Designing a minibinder for UPF0102 protein HMPREF9144_0861

A phenylalanine, with its large aromatic ring, sits in a loop at the tail of UPF0102 protein HMPREF9144_0861, the target of this 74-residue minibinder. All structures and binding outcomes here come from computation, not experiment.

Target, possibly one domain of the protein: MGKKPYLCGTIRTDKLFTFIFQQPIISNSMALHNETGKWGEQIACEYLMREGYRIVERDWKYGQRDIDIVAIENDVYIFVEVKTRRNERFANADTAVTPQKIRSISIAANAYIKGHCLDREIRFDIITIVGMPDKYEIRHVKDAFLPFI

Starting binder: MSALIRTFEINGRLIRLNKSPEVTEVLRRYIEVIQSPNPDPEEARELRRQLYKLDDFSYIIVMRLRRLVRKARQ

Backbone model:
């Protein structure tokens, strides 16, 4: 059921996600997900699945805080922050998240771990999508930061 | 309150804690146990239980520490 409607359209070279934003169920709630910032999260999710990760949460909320993606690689739970940038070439890359964002993600992740009774290793990753929905590149920094506590 | 901020080093990474002295002491012992060559799993479990009871944010700390120690052994 959920697997068949979700078709990964990996058409563009090694970026692979542009096709999905345009096709099947677009007429429904998909228009609501084409807001700025949501296209990058969709691309990040498809990238992770292609790389063998299992996606367990998208846009998981804890009060006013959220976690963009929760994924599993082997037995490690990975909390992913997705950043979208139009162009990094002429500006210094800023792959770090602010201390305030790190704390927000840490609080939300801690609640996730408690609520799901997890007893697993965890990791925090940053995925940066650089470009536009029809032409982008993906940068994935694994183990990008420690929780701010 | 100078005793509330502690820095621990694991695998070349620094972990800063702004926690009560009680939490910090249990965590210090936990780090010592999980870094030993043959960690006692029952002792580690009991220390985790103590941490979870003492500090609402200890879940994420414990899970992150386990990964840092495992990577240090590679």
């Amino acid at each position: 059921m959920g697997k068949k409607p979700y078709l990964c359209g990996t058409i563009r070279t090694d970026k692979l996600f542009t096709f999905i934003f345009q096709q099947p169920i677009i007429s429904n709630s998909m228009a609501l997900h084409n807001e700025t910032g949501k296209w990058g999260e969709q691309i990040a999710c498809e990238y992770l699945m292609r790389e063998g990760y299992r996606i367990v949460e998208r846009d998981w909320k804890y009060g006013q805080r959220d976690i963009d993606i929760v994924a599993i690689e082997n037995d490690v739970y990975i909390f992913v922050e997705v950043k979208t940038r139009r162009n990094e070439r002429f500006a210094n890359a800023d792959t770090a998240v602010t201390p305030q964002k790190i704390r927000s993600i840490s609080i939300a992740a801690n609640a996730y771990i408690k609520g799901h009774c997890l007893d697993r290793e965890i990791r925090f990753d940053i995925i940066t999508i650089v470009g536009m929905p029809d032409k982008y590149e993906i940068r994935h920094v694994k183990d990008a930061f420690l929780p701010f506590i | 309150m100078s005793a509330l901020i502690r820095t621990f080093e694991i695998n070349g990474r620094l972990i800063r804690l702004n926690k009560s002295p009680e939490v910090t002491e249990v965590l210090r012992r936990y780090i010592e146990v999980i870094q030993s060559p043959n960690p006692d799993p029952e002792e580690a479990r009991e220390l985790r239980r103590q941490l979870y009871k003492l500090d609402d944010f200890s879940y994420i700390i414990v899970m992150r520490l386990r990964r840092l120690v495992r990577k240090a052994r590679q």

Substitutions are made in the binder, and each trial is compared with the working design, the best so far. The starting binder has no reliable pose on the target.

1. What happens with L14E in strand 2 and R70E in helix 3, where neither original residue has a known partner? Prediction: computed binding stays about level. The added negative charge brings no reliable pose, and neither substitution is kept.

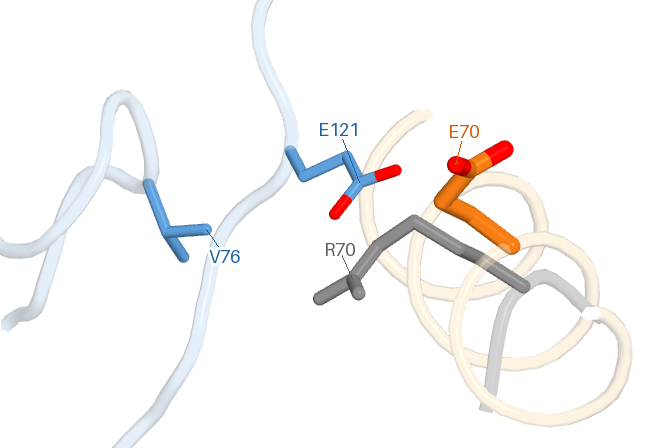
R70E near target V76 and E121, with the old side chain gray, the new one orange and target residues blue. Here and below, any dashes link polar atoms that lie close in one sampled model; a bond that most other predictions lack is treated as absent in the text.

2. What about R66M, which removes a charge from helix 3 of the same unplaced binder? Prediction: it is neutral. The pose remains uncertain, so this says little about position 66.

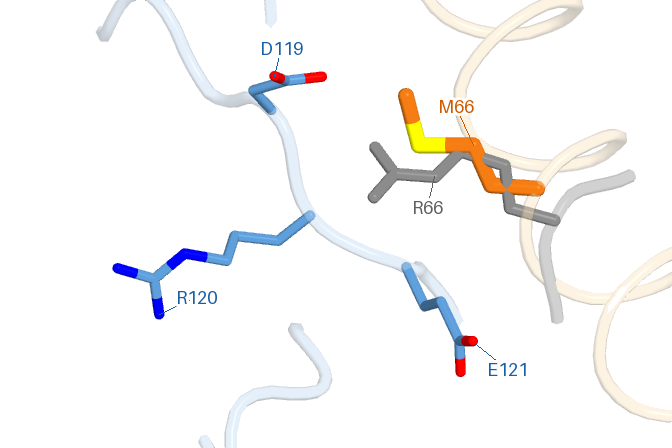
R66M near target D119, R120 and E121.

3. How do K53Q in helix 2 and M63L in helix 3 fare, again with no established contacts? Prediction: the design ranks far higher, and both are kept. A pose emerges with L63 against target I113, D119 and I122, while Q53 has no steady partner. Branched leucine plausibly suits the isoleucines, though the pair's effects cannot be separated.

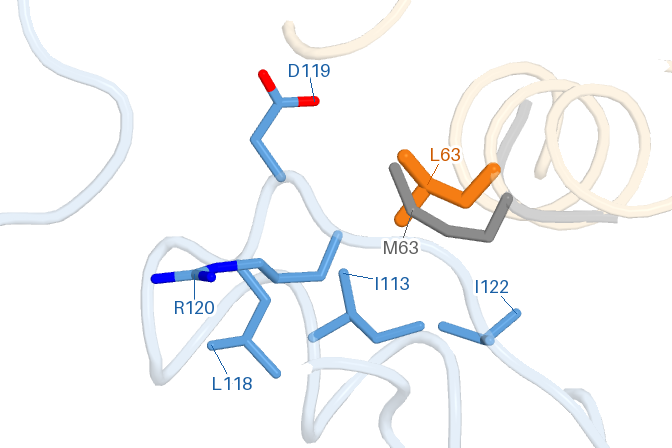
M63L near target I113, D119 and I122.

4. R64 in helix 3 rests against target I122, L146 and P147 and forms a salt bridge with D143. What does R64A do? Prediction: it is beneficial, and joins the working design. Alanine retains target I122 and P147, although binder F57 loses target I107. A small side chain may fit this nonpolar spot well enough to outweigh the lost bridge.

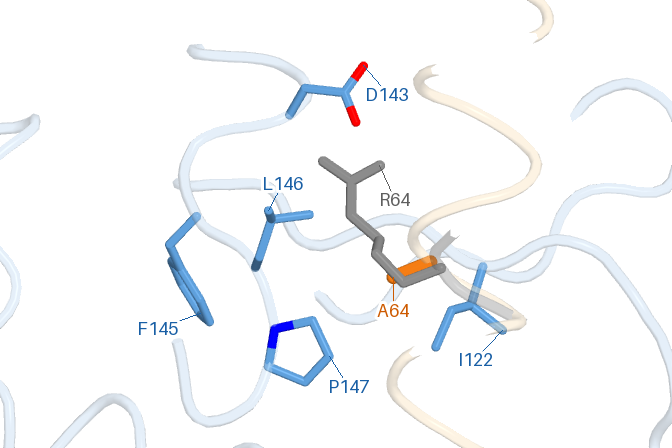
R64A near target I122, D143, L146 and P147.

5. L63 now lies against target I113 and I122. How does the larger ring of L63F compare? Prediction: computed binding goes down sharply. F63 also reaches target L118, D119 and R120, but the pose shifts, separating binder R48 from target D119 and binder Y52 from target K114. The ring is probably too bulky here, so leucine stays.

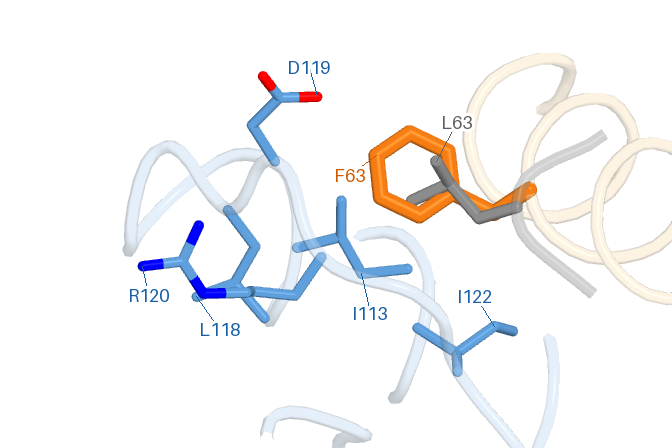
L63F near target I113, L118, D119, R120 and I122.

6. Binder R16 in strand 2 and T24 in helix 1 have no steady partners, while loop residue F57 contacts target N110 and F148. What follows from R16Q, T24L and F57G? Prediction: this is a better predicted binder, and all three carry forward. Q16 grazes target F148 and I149, G57 grazes N110, and L24 stays clear. Binder I15 and L17 now meet target F148, and binder D56 gains a backbone hydrogen bond to target N110, while binder R48 and Y52 lose their partners. Removing the ring may let strand 2 approach, but no substitution is isolated.

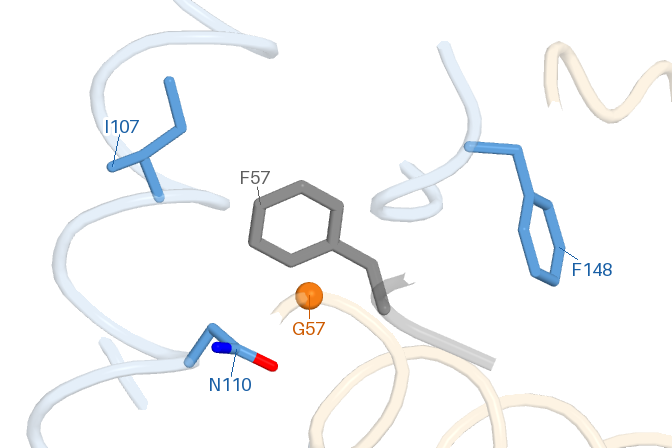
F57G near target I107, N110 and F148.

7. In helix 3, V62 has no steady partner and R66 forms a salt bridge with target D119. What do V62A and R66L do together? Prediction: the design ranks about the same, and neither is kept. A62 makes no lasting contact, and L66 touches target E121. In the shifted pose, binder I15 and L17 leave target F148 while binder R48 takes up target D119, so gains may balance losses.

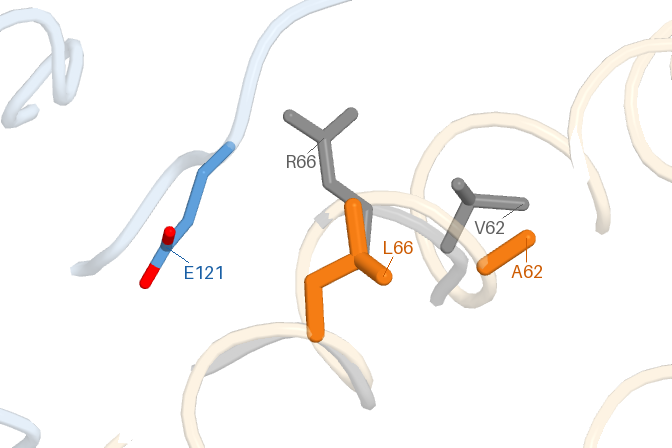
R66L and V62A, shown with target E121.

8. I5 in strand 1 has no steady partner, N18 in strand 2 brushes target I149, and R66 pairs with target D119. What of I5V, N18V and R66L? Prediction: the variant binds worse in the model. Neither valine engages the target, and L66 meets target E121. The pose moves and strand 2 loses target F148, a possible cause.

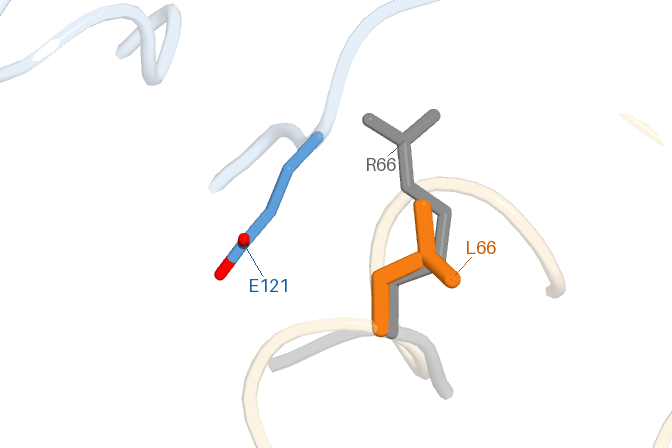
R66L from trial 8, beside target E121.

9. Suppose R66L, at the D119 salt bridge, accompanies E46R, a charge reversal at a helix 2 position without steady contacts? Prediction: it ranks lower. R46 finds no partner, and L66 lies against target E121. Binder I15 moves to target L146, which apparently does not replace the lost F148 packing.

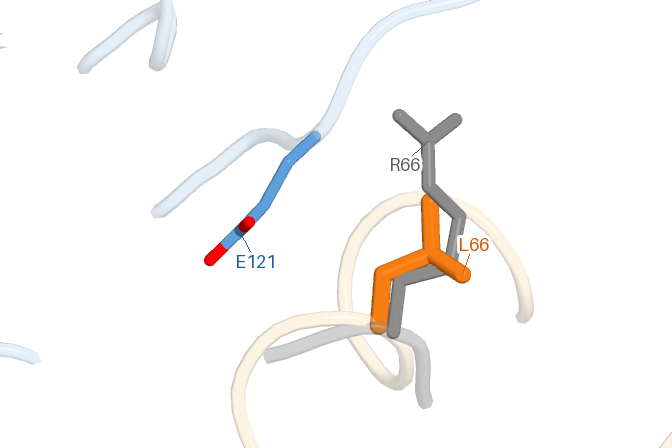
R66L from trial 9, beside target E121.

10. L14 in strand 2 has no lasting target contact. How does L14R do alongside R66L? Prediction: computed binding goes down. R14 stays unengaged, L66 trades target D119 for E121, and strand 2 again leaves target F148. Suspicion falls on the recurring substitution.

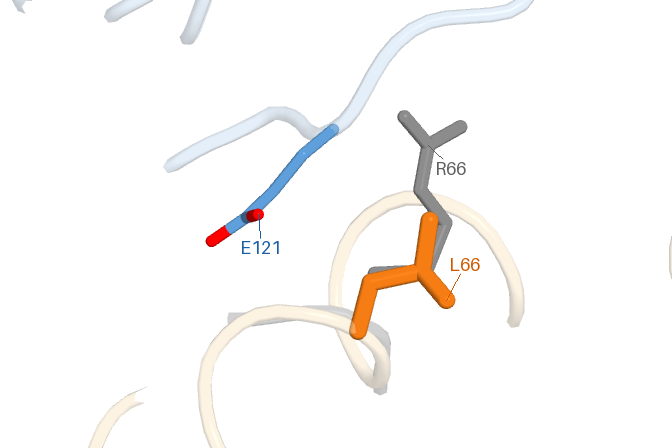
R66L from trial 10, beside target E121.

11. A3, in an early loop, has no steady partner, and N18 only skims target I149. What comes of A3E with N18V and R66L? Prediction: the result is a poorer predicted binder. E3 and V18 make no stable contacts, while L66 meets target E121. The shift resembles trial 8, suggesting a shared cause.

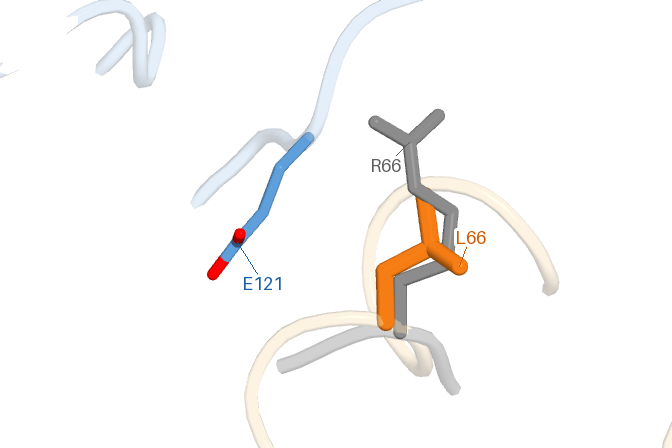
R66L from trial 11, beside target E121.

12. G57 grazes target N110, and L63 contacts target I113 and I122. R67 in helix 3 forms salt bridges with target E121 and D143, while lying against the like-charged R123. What do G57R, L63N and R67E bring? Prediction: the combination is strongly deleterious, and no reliable pose remains. A polar group against isoleucines, an acid facing acids and a bulkier loop could each contribute.

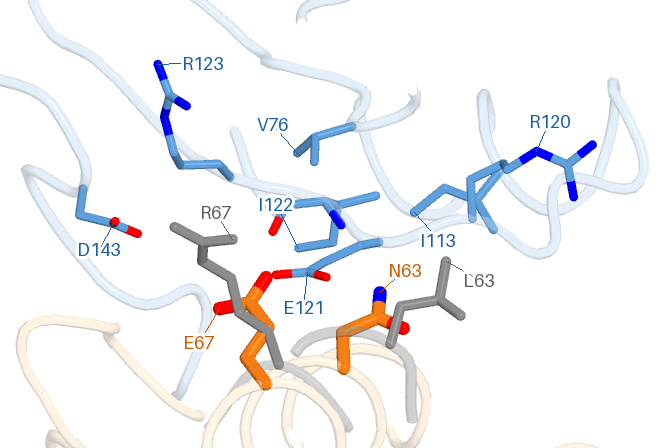
R67E and L63N near target I113, E121, I122, R123 and D143.

13. What does R66L do alone, replacing the arginine paired with target D119? Prediction: it ranks lower. L66 touches target E121, the pose shifts, and binder I15 and L17 lose target F148. Leucine cannot pair with an acid, and losing that anchor may explain trials 8 to 11. V62A may have compensated in trial 7, though its contacts do not show how.

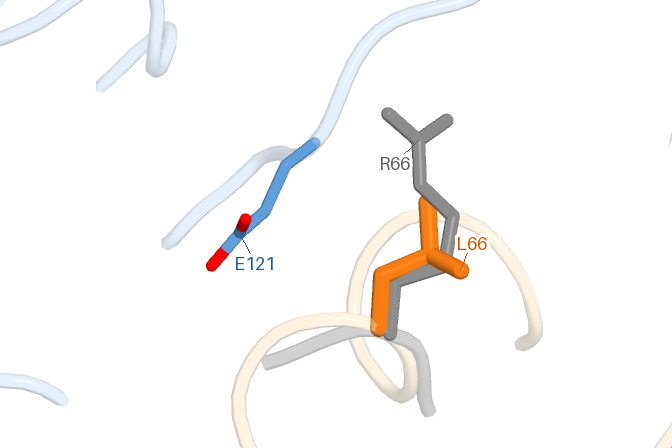
R66L alone, beside target E121.

14. L4 in strand 1 has no steady partner. How does L4E combine with R66L? Prediction: computed binding falls. E4 remains unpaired, L66 touches target E121, and strand 2 slips from target F148, much as with R66L alone.

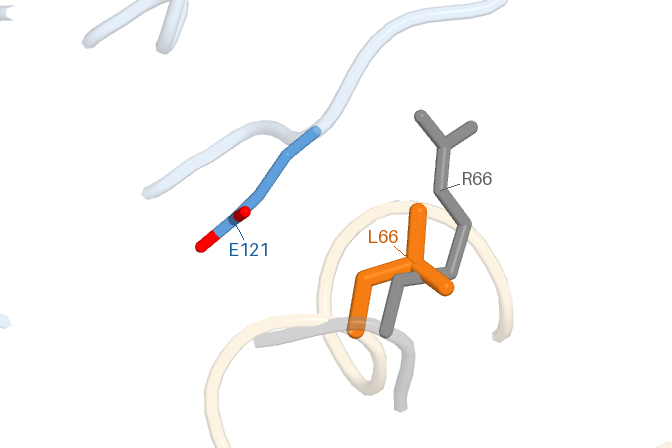
R66L from trial 14, beside target E121.

15. What happens when A3E, L4E and L14R come together, all at positions lacking steady contacts? Prediction: the set is neutral and is not adopted. The glutamates stay clear, and R14 merely brushes target L146. This supports attributing the earlier declines to R66L.

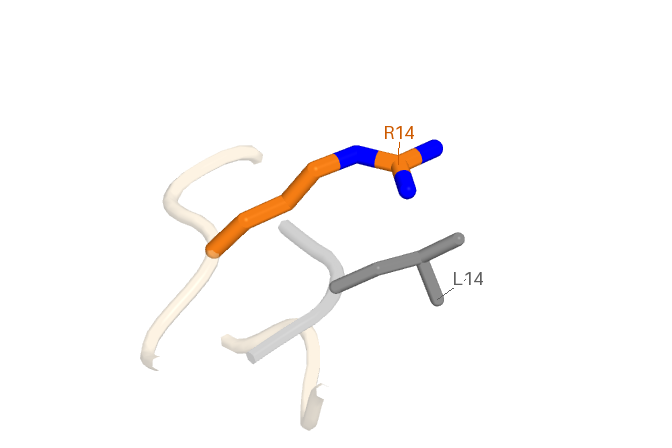
L14R, with no target residue near enough to draw.

16. Loop residue D56 forms a salt bridge with target K114 and a backbone hydrogen bond to N110. I60 in helix 3 also bonds to target N110 and nestles against I113, I122, F124 and P147. What do D56F and I60M do? Prediction: the design ranks far lower. F56 lies against target N110, I113 and K114 without the charge pair. M60 reaches target S106 and A109 but loses I122 and F124, and the shifted binder's strand 2 leaves target F148. Either substitution could be responsible.

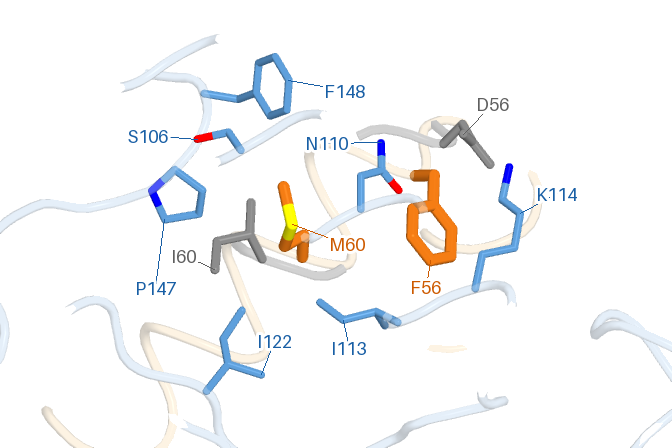
I60M and D56F near target S106, N110, I113, K114, I122 and P147.

The best design is the one from trial 6, carrying R16Q, T24L, K53Q, F57G, M63L and R64A. It has a confidently modelled interface and is predicted to bind far better than the start.

Final binder: MSALIRTFEINGRLIQLNKSPEVLEVLRRYIEVIQSPNPDPEEARELRRQLYQLDDGSYIIVLALRRLVRKARQ

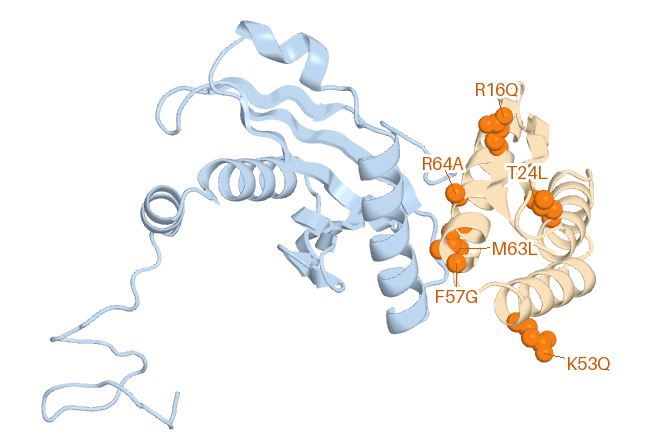
The final complex, with the target pale blue, the binder pale orange and side chains changed from the start as orange spheres.

The predictions favor a nonpolar core carried mainly by helix 3. Binder I60 and L63 cover target I113 and I122, with medium-sized branched side chains apparently fitting well, and small A64 sits against target P147 and F148. Binder I15, L17, I61, L65 and L68 also gather around target F148, though these positions were never varied.

Around that core, the predictions favor polar partners: backbone hydrogen bonds from binder D56, Y59 and I60 to target N110, an acid at binder 56 for target K114, and positive side chains at binder 66, 67, 70 and 71 for target D119, E121 and D143. Glycine at binder 57 belongs to the best design, but was not tested alone. Avoid phenylalanine at 63, arginine at 64 and leucine alone at 66. The combinations D56F with I60M, and G57R with L63N and R67E, are also disfavored, although the responsible substitutions remain unresolved.